Student: How does a nanobody hold a site that mixes exposed aromatic rings with charged side chains? The target is a SnoaL-like polyketide cyclase from Bacteroidota.

Target sequence: MSNKRELDNLSPVEKVLHFWNNVWSPPYNLDLIDELMVEDFIITNSGKDIIGRDNFKAWVAGFLKTVTDSKLENLEIFESKDGTRVVSRWKFTGYHNGMFGITPNGKPIELTGTAIWEIRDNKLAHNWVERSAFEVYKQLI

Starting nanobody: EVQLVESGGGLVQAGGSLRLSCVASGITSGDGMMAWYRQPPGNERDWVATIYEGELLYADSVKGRFTVSRDNAKNTLYLQMNSLEPEDTATYYCWDEFARIWGQGTLVTVSS

A model of the two together, with the target as the first chain:
């Protein structure tokens, strides 16, 4: 388990990978959100904001309950020239366990996304994300 | 507090019509994804219809008979149900994907 000093030494790309690899995949360590993100963190998901690190943590917790055996594979990742942005293209897989309010049925799902992360104060500050959520939704309904 | 409140259910004879409403408060859904589900007595909740950014989707069992719409000025989602069949008997629920919440449901009973 990484300590605060080790997390502070991660590059922008490494911070994002650490988040992807440990929160959205086993061991699903949600406490890393507290360590990696500023308190006023924002996620903008298809133009809609969840404001605040604690609200984001609750949202992630809720989402993870709706997919079993989930994992996230980062397909492509790089940072901007000035180090203030990280771009991540990813694939999230698992089995349907209540996504979108739909009755669980264990159907395999594959959700893809592209995210831009802002780095501020050596932490993750904002995530702008577009996901194939509606395409997955249409497969499950 | 964010709430969805369904209304408009009731008892209707087969072939009849009903219009359900779902009023959202504490949130503005706009063009976001909202849906109707229904739970027949003793059965699991089934998807009925979805509206998202101008896209309208319907379950095969209701296509051509039901119409989903919304009025953003009233923050209200509608389900117009025509040519009702006894198999449409269920509690109908409204879902808002952004808030990930359900309404309390409104009961529709279709008699033979």
């Amino acid at each position: 388990m990484s300590n605060k000093r080790e997390l502070d030494n991660l590059s922008p790309v490494e911070k994002v990978l650490h988040f992807w690899n440990n929160v959205w995949s086993p061991p699903y360590n949600l406490d890393l959100i507290d360590e990696l993100m500023v308190e006023d963190f924002i996620i903008t998901n298809s133009g809609k904001d969840i404001i605040g690190r604690d609200n984001f943590k609750a949202w992630v917790a809720g989402f993870l309950k709706t997919v079993t055996d989930s994992k996230l594979e980062n397909l492509e990742i790089f940072e901007s020239k000035d180090g203030t942005r990280v771009v991540s293209r990813w694939k999230f897989t698992g089995y349907h366990n209540g996504m979108f309010g739909i009755t669980p049925n264990g159907k395999p799902i594959e959700l893809t996304g592209t995210a831009i992360w802002e780095i501020r104060d050596n932490k993750l500050a904002h995530n702008w994300v577009e996901r194939s959520a509606f395409e997955v939704y249409k497969q499950l309904i | 507090e964010v709430q969805l409140v369904e209304s408009g259910g009731g008892l209707v004879q087969a072939g009849g019509s009903l219009r359900l409403s779902c009023v959202a408060s504490g949130i503005t859904s706009g063009d976001g994804m909202m849906a109707w589900y229904r739970q027949p007595p003793g059965n699991e909740r089934d998807w009925v219809a979805t509206i998202y950014e101008g896209e309208l989707l319907y379950a095969d069992s209701v296509k051509g008979r039901f119409t989903v719409s919304r009025d953003n000025a009233k923050n209200t989602l509608y389900l117009q149900m025509n040519s009702l069949e006894p198999e449409d008997t269920a509690t109908y629920y409204c879902w808002d994907e952004f808030a990930r919440i359900w309404g309390q449901g409104t009961l529709v009973t279709v008699s033979s």

Tutor: It has to cover the rings, such as target W59, F100, F134 and Y137, without stranding charges like target K48 away from water or a partner. Numbering is sequential along each chain, not an antibody scheme. Every structure and binding change here is computed, and none is confirmed by measurement.

Student: Should the first trial, S29R in CDR1, be considered a downgrade from the starting design?

Tutor: Yes, a predicted downgrade. Binder S29 has a backbone hydrogen bond with target K48. Arginine loses it and only grazes that lysine, whose like charge may be unwelcome. We keep serine.

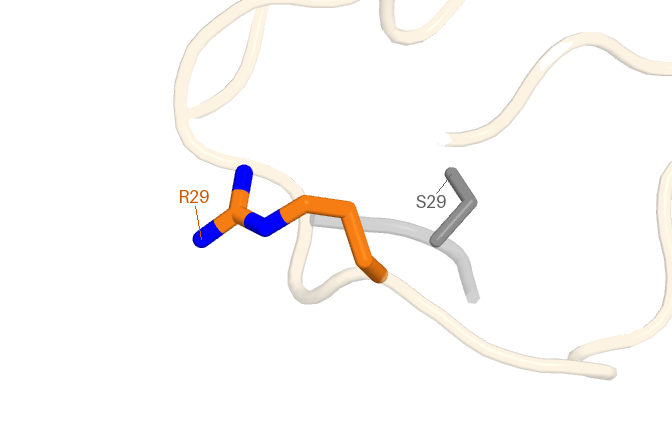
S29R, with the old binder laid onto the new pose, shows the old side chain in gray and the new in orange, with no target residue (blue in other close-ups) near enough to draw. Here and below, any dashes link polar atoms that lie close in one sampled model; the text follows the consensus of the predictions, so the two can differ.

Student: Claim: Y52H in CDR2 with F98M in CDR3 leaves binding about equal. True or false?

Tutor: True, as modelled. Histidine rests on target F134 as tyrosine does, and methionine replaces phenylalanine against target K48. Binder E55 gains a salt bridge to target K138, without net benefit. Neither mutation stays.

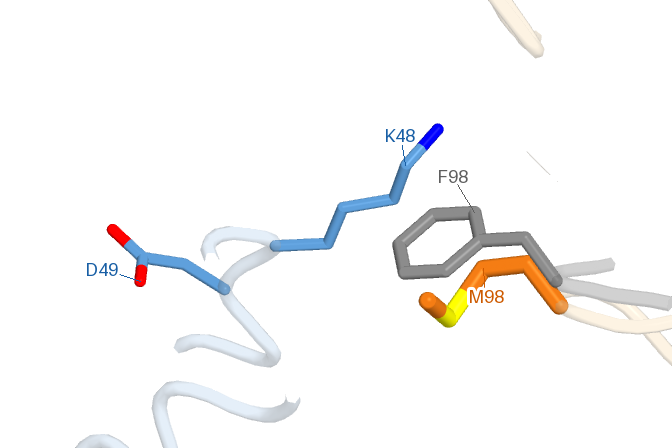
F98M is shown with target K48 and D49.

Student: Would you expect F98W alone to loosen the hold?

Tutor: No, the predicted hold is about the same. Phenylalanine packs only on target K48, while tryptophan also reaches I43, N45, I50, W59 and R131. Binder D96 and E97 form salt bridges to target K48 and R131, and binder R45 loses its hydrogen bond to target T103. The extra contacts bring no clear advantage, so we keep the start.

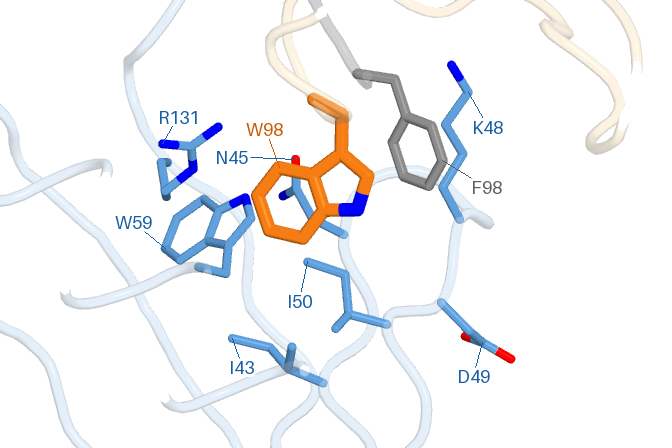
F98W is shown with target I43, N45, K48, I50, W59 and R131.

Student: Would W95I with R100I, both in CDR3, be a gain or a loss?

Tutor: A predicted loss. Binder I95 still touches target F100, but gives up tryptophan's hydrogen bond to that backbone and its packing on G101. Binder I100 trades arginine's hydrogen bond to target W59 for added packing on G62. Removing the broad tryptophan ring may be the cost, though the pair prevents assigning blame. Both are dropped.

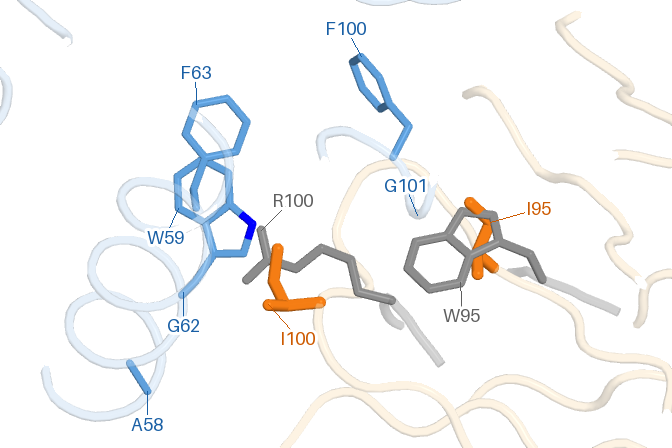
R100I and W95I are shown with target W59, G62, F63, F100 and G101.

Student: Does A99F in CDR3 bind more tightly than the best design so far?

Tutor: No, about as tightly in the prediction. Neither alanine nor phenylalanine makes a lasting contact in this pose, so alanine stays.

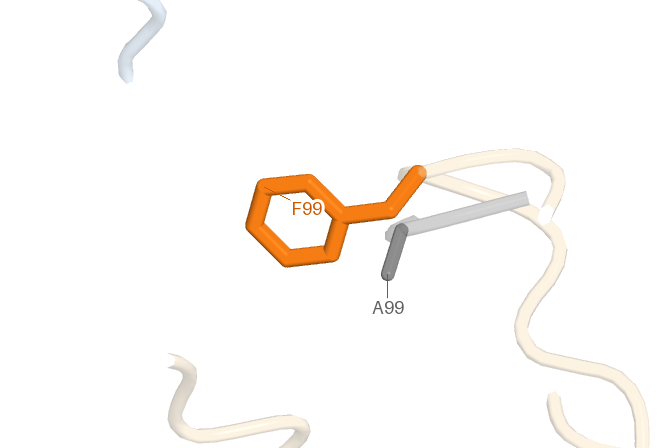
A99F is shown, with no target residue near enough to draw.

Student: Is G32R in CDR1 with L57K in CDR2 a downgrade?

Tutor: Yes, a large predicted one, and the variant has no reliable pose. Beforehand, binder G32 skims target K48, and binder L57 lies against target F134 and K138. Each mutation could put positive charge beside a lysine, but that is an inference. We discard both.

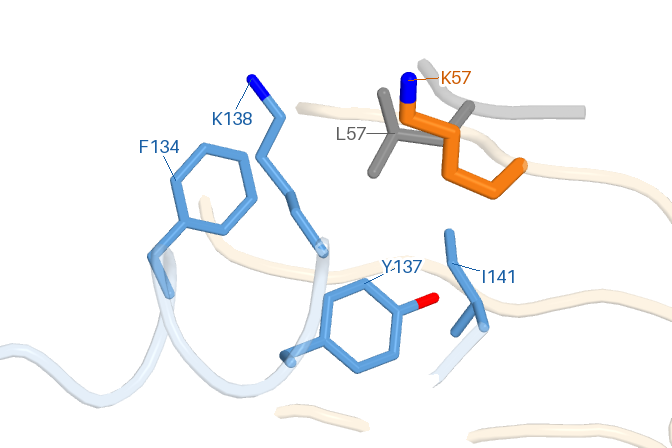
L57K is shown with target F134, Y137, K138 and I141.

Student: True or false: E97N with F98Y, in CDR3, binds about as well as the best design so far?

Tutor: False; it is predicted to bind far worse. The original glutamate packs on target F100 and the phenylalanine on target K48. The variant cannot be placed with confidence, so contacts cannot explain the drop. Neither is kept.

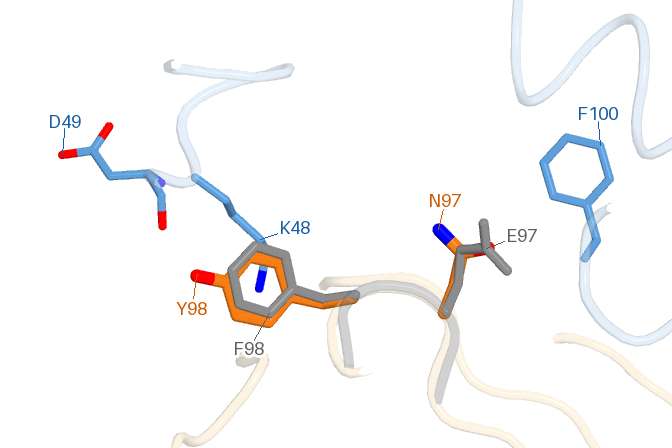
E97N and F98Y, laid onto the earlier design's pose, are shown with target K48, D49 and F100.

Student: Would S29Y with R100K loosen the hold?

Tutor: Yes, the computed hold loosens. Binder Y29 makes no sustained contact, forfeiting the bond to target K48. Binder K100 stays against target W59 but lacks arginine's hydrogen bond to its backbone. Two bonds go with little in return, and the start remains our reference.

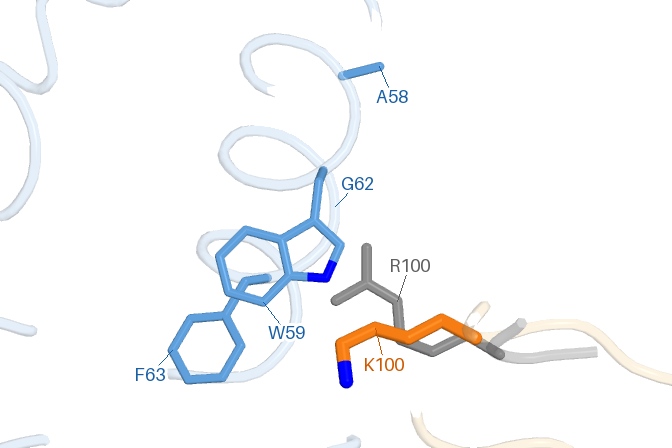
R100K is shown with target A58, W59, G62 and F63.

Student: Is S29H with R100M a gain or a loss?

Tutor: A predicted gain, and both carry forward. Histidine only brushes target K48, losing serine's bond. Methionine gives up arginine's hydrogen bond but spreads across target W59, G62 and F63, where a flexible, nonpolar chain plausibly fits better than a charge. The salt bridges from binder D96 and E97 appear too, although they also accompany W95I with R100I and so guarantee nothing. Neither mutation is tested alone.

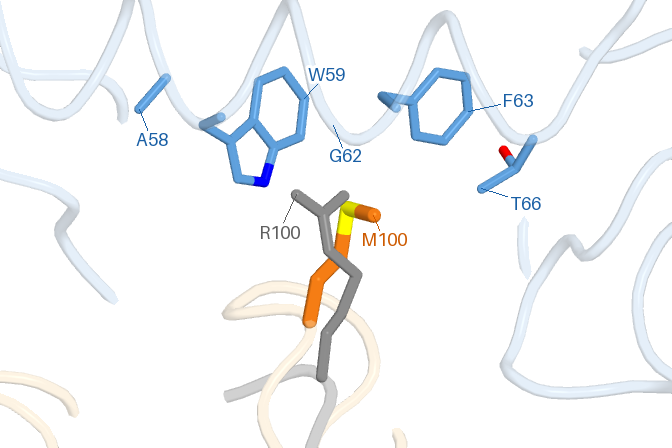
R100M is shown with target W59, G62, F63 and T66.

Student: Does adding G54S in CDR2 together with A99F give tighter binding than this new best design so far?

Tutor: Yes, tighter in the prediction, so we keep both. Binder position 54 makes no persistent contact either way. Where alanine just grazes target W59, binder F99 now lies on target K48, D49 and I50, and binder E44 gains a hydrogen bond to target T103. A99F alone is neutral in the starting design, so its contribution may depend on the altered loop or on G54S.

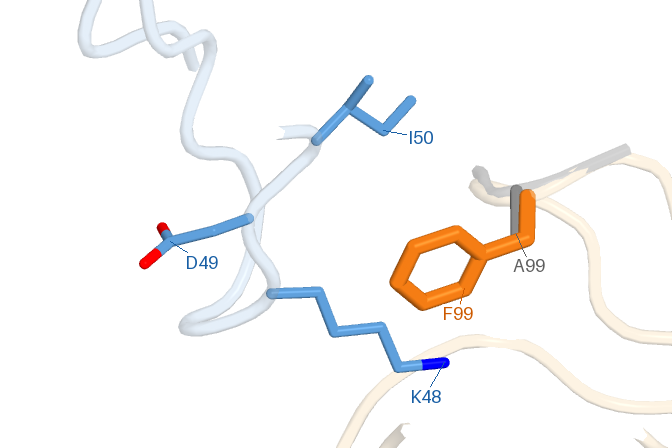
A99F is shown with target K48, D49 and I50.

Student: Should T28Y in CDR1 with E97N count as a downgrade?

Tutor: Yes, a large one as computed. Binder position 28 goes from grazing target K48 to no regular contact. Asparagine still packs on target F100 but loses the salt bridge to R131, and the bridge from binder D96 to target K48 also disappears. Both variants containing E97N fare very badly, which suggests the acid matters, though each carries a second mutation. We reject the pair.

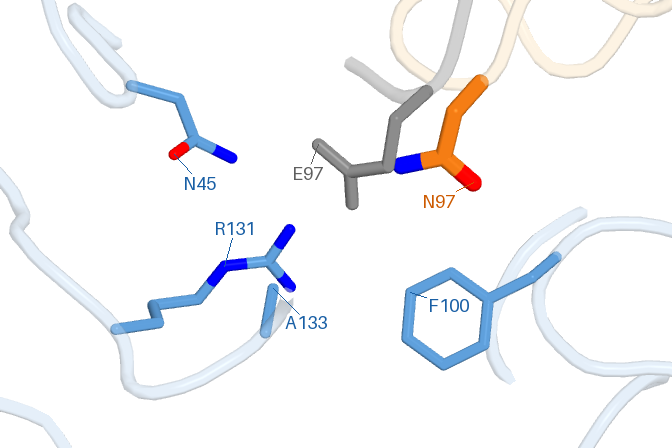
E97N is shown with target N45, F100, R131 and A133.

Student: Claim: T50V in CDR2 binds about as well as the best design so far. True or false?

Tutor: False; it is predicted to bind better, and it carries forward. Threonine both packs on and hydrogen bonds to target Y137, while valine, similar in shape, only packs. That tyrosine also loses its bond to binder W47, but gains one from binder Y37 and packing from binder W95. A nonpolar neighbor probably suits the ring, since its hydroxyl finds another partner.

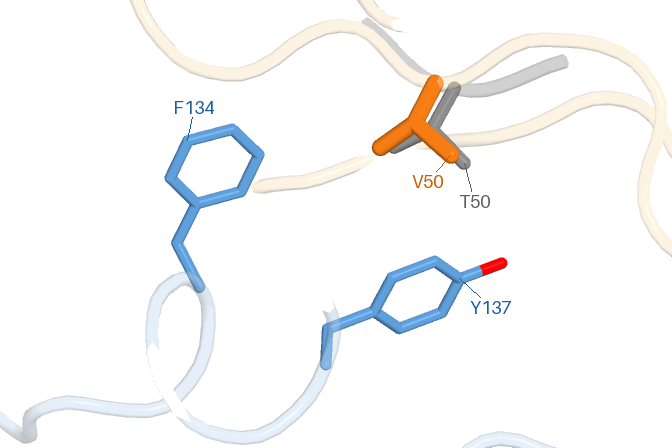
T50V is shown with target F134 and Y137.

Student: Would you expect G30H in CDR1 with L57F to loosen the hold?

Tutor: Yes, it loosens in the model. Histidine adds a hydrogen bond to the backbone of target G47, where glycine only skims target S46 and K48. Phenylalanine, however, leaves leucine's place on target F134 and K138 for I141. The ring may fit that spot poorly, or the loop may need glycine's flexibility. Neither stays.

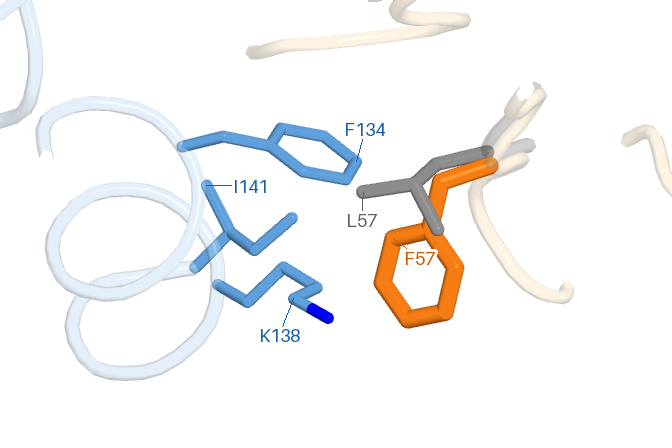
L57F is shown with target F134, K138 and I141.

Student: Would F98L with F99R be a gain or a loss?

Tutor: A large predicted loss. By now binder F98 nestles among target I43, N45, K48, I50 and W59. Leucine keeps a backbone hydrogen bond with W59 but packs only on N45 and K48. Binder R99 abandons target D49 and I50 and brings positive charge close to K48. Lost packing and repulsion probably both contribute, so the phenylalanines stay.

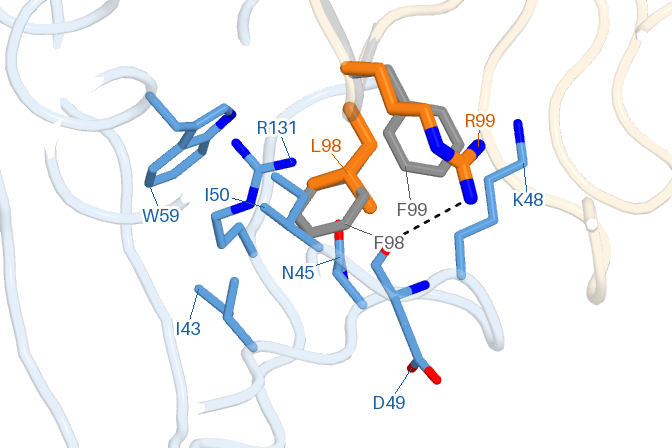
F98L and F99R are shown with target I43, N45, K48, D49, I50 and W59.

Student: Does F98Y alone bind more tightly than the best design so far?

Tutor: No, less tightly by prediction. Tyrosine keeps most of the contacts but replaces packing on target I43 with a hydrogen bond to its backbone. That bond may not repay the cost of pulling a hydroxyl out of water. We keep phenylalanine.

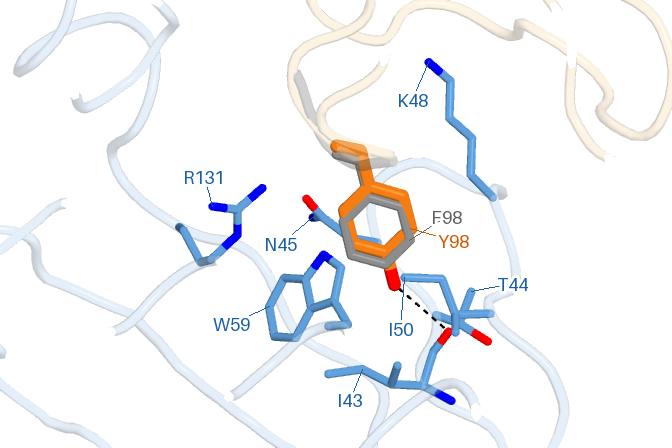
F98Y is shown with target I43, N45, K48, I50 and W59.

Student: Is F98W a downgrade in the present design?

Tutor: No, essentially a lateral move in the prediction. Tryptophan retains phenylalanine's contacts, adds target V129 and R131, and hydrogen bonds to the backbone of target K48. The larger ring seems to fit without helping, so F98 stays.

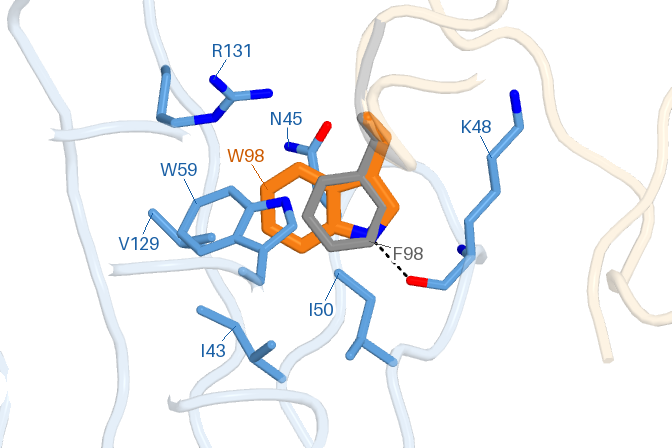
F98W is shown with target I43, K48, I50, W59, V129 and R131.

Student: Which design is best overall, and what does this target want?

Tutor: The one carrying S29H, T50V, G54S, A99F and R100M. It is predicted to bind far better than the start, with a confidently modelled interface.

Final sequence: EVQLVESGGGLVQAGGSLRLSCVASGITHGDGMMAWYRQPPGNERDWVAVIYESELLYADSVKGRFTVSRDNAKNTLYLQMNSLEPEDTATYYCWDEFFMIWGQGTLVTVSS

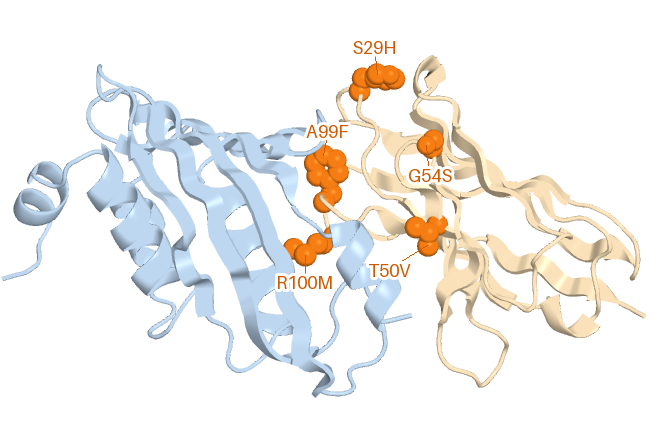
The whole final complex shows the target in pale blue, the binder in pale orange and the side chains that differ from the start as orange spheres.

Tutor: The predictions favor a CDR3 that combines nonpolar packing with acids facing the target's positive charges. That means phenylalanine or tryptophan at binder 98, among target I43, I50 and W59; phenylalanine at 99, over target K48 to I50; and methionine at 100, along target W59 to F63. Binder D96 and E97 pair with target K48 and R131.

Around target F100, F134 and Y137, the favored design uses binder M33, V50, L57 and W95 for packing, with Y37 supplying hydrogen bonds. Valine at 50 is the only improvement isolated to one mutation; the other preferences are less certain.

The predictions argue against new positive charge near target K48 or K138, removing the acid at binder 97, shrinking the rings at 95 or 98, and adding a hydroxyl at 98. They also discourage pursuing extra hydrogen bonds for their own sake when those come at the expense of nonpolar packing.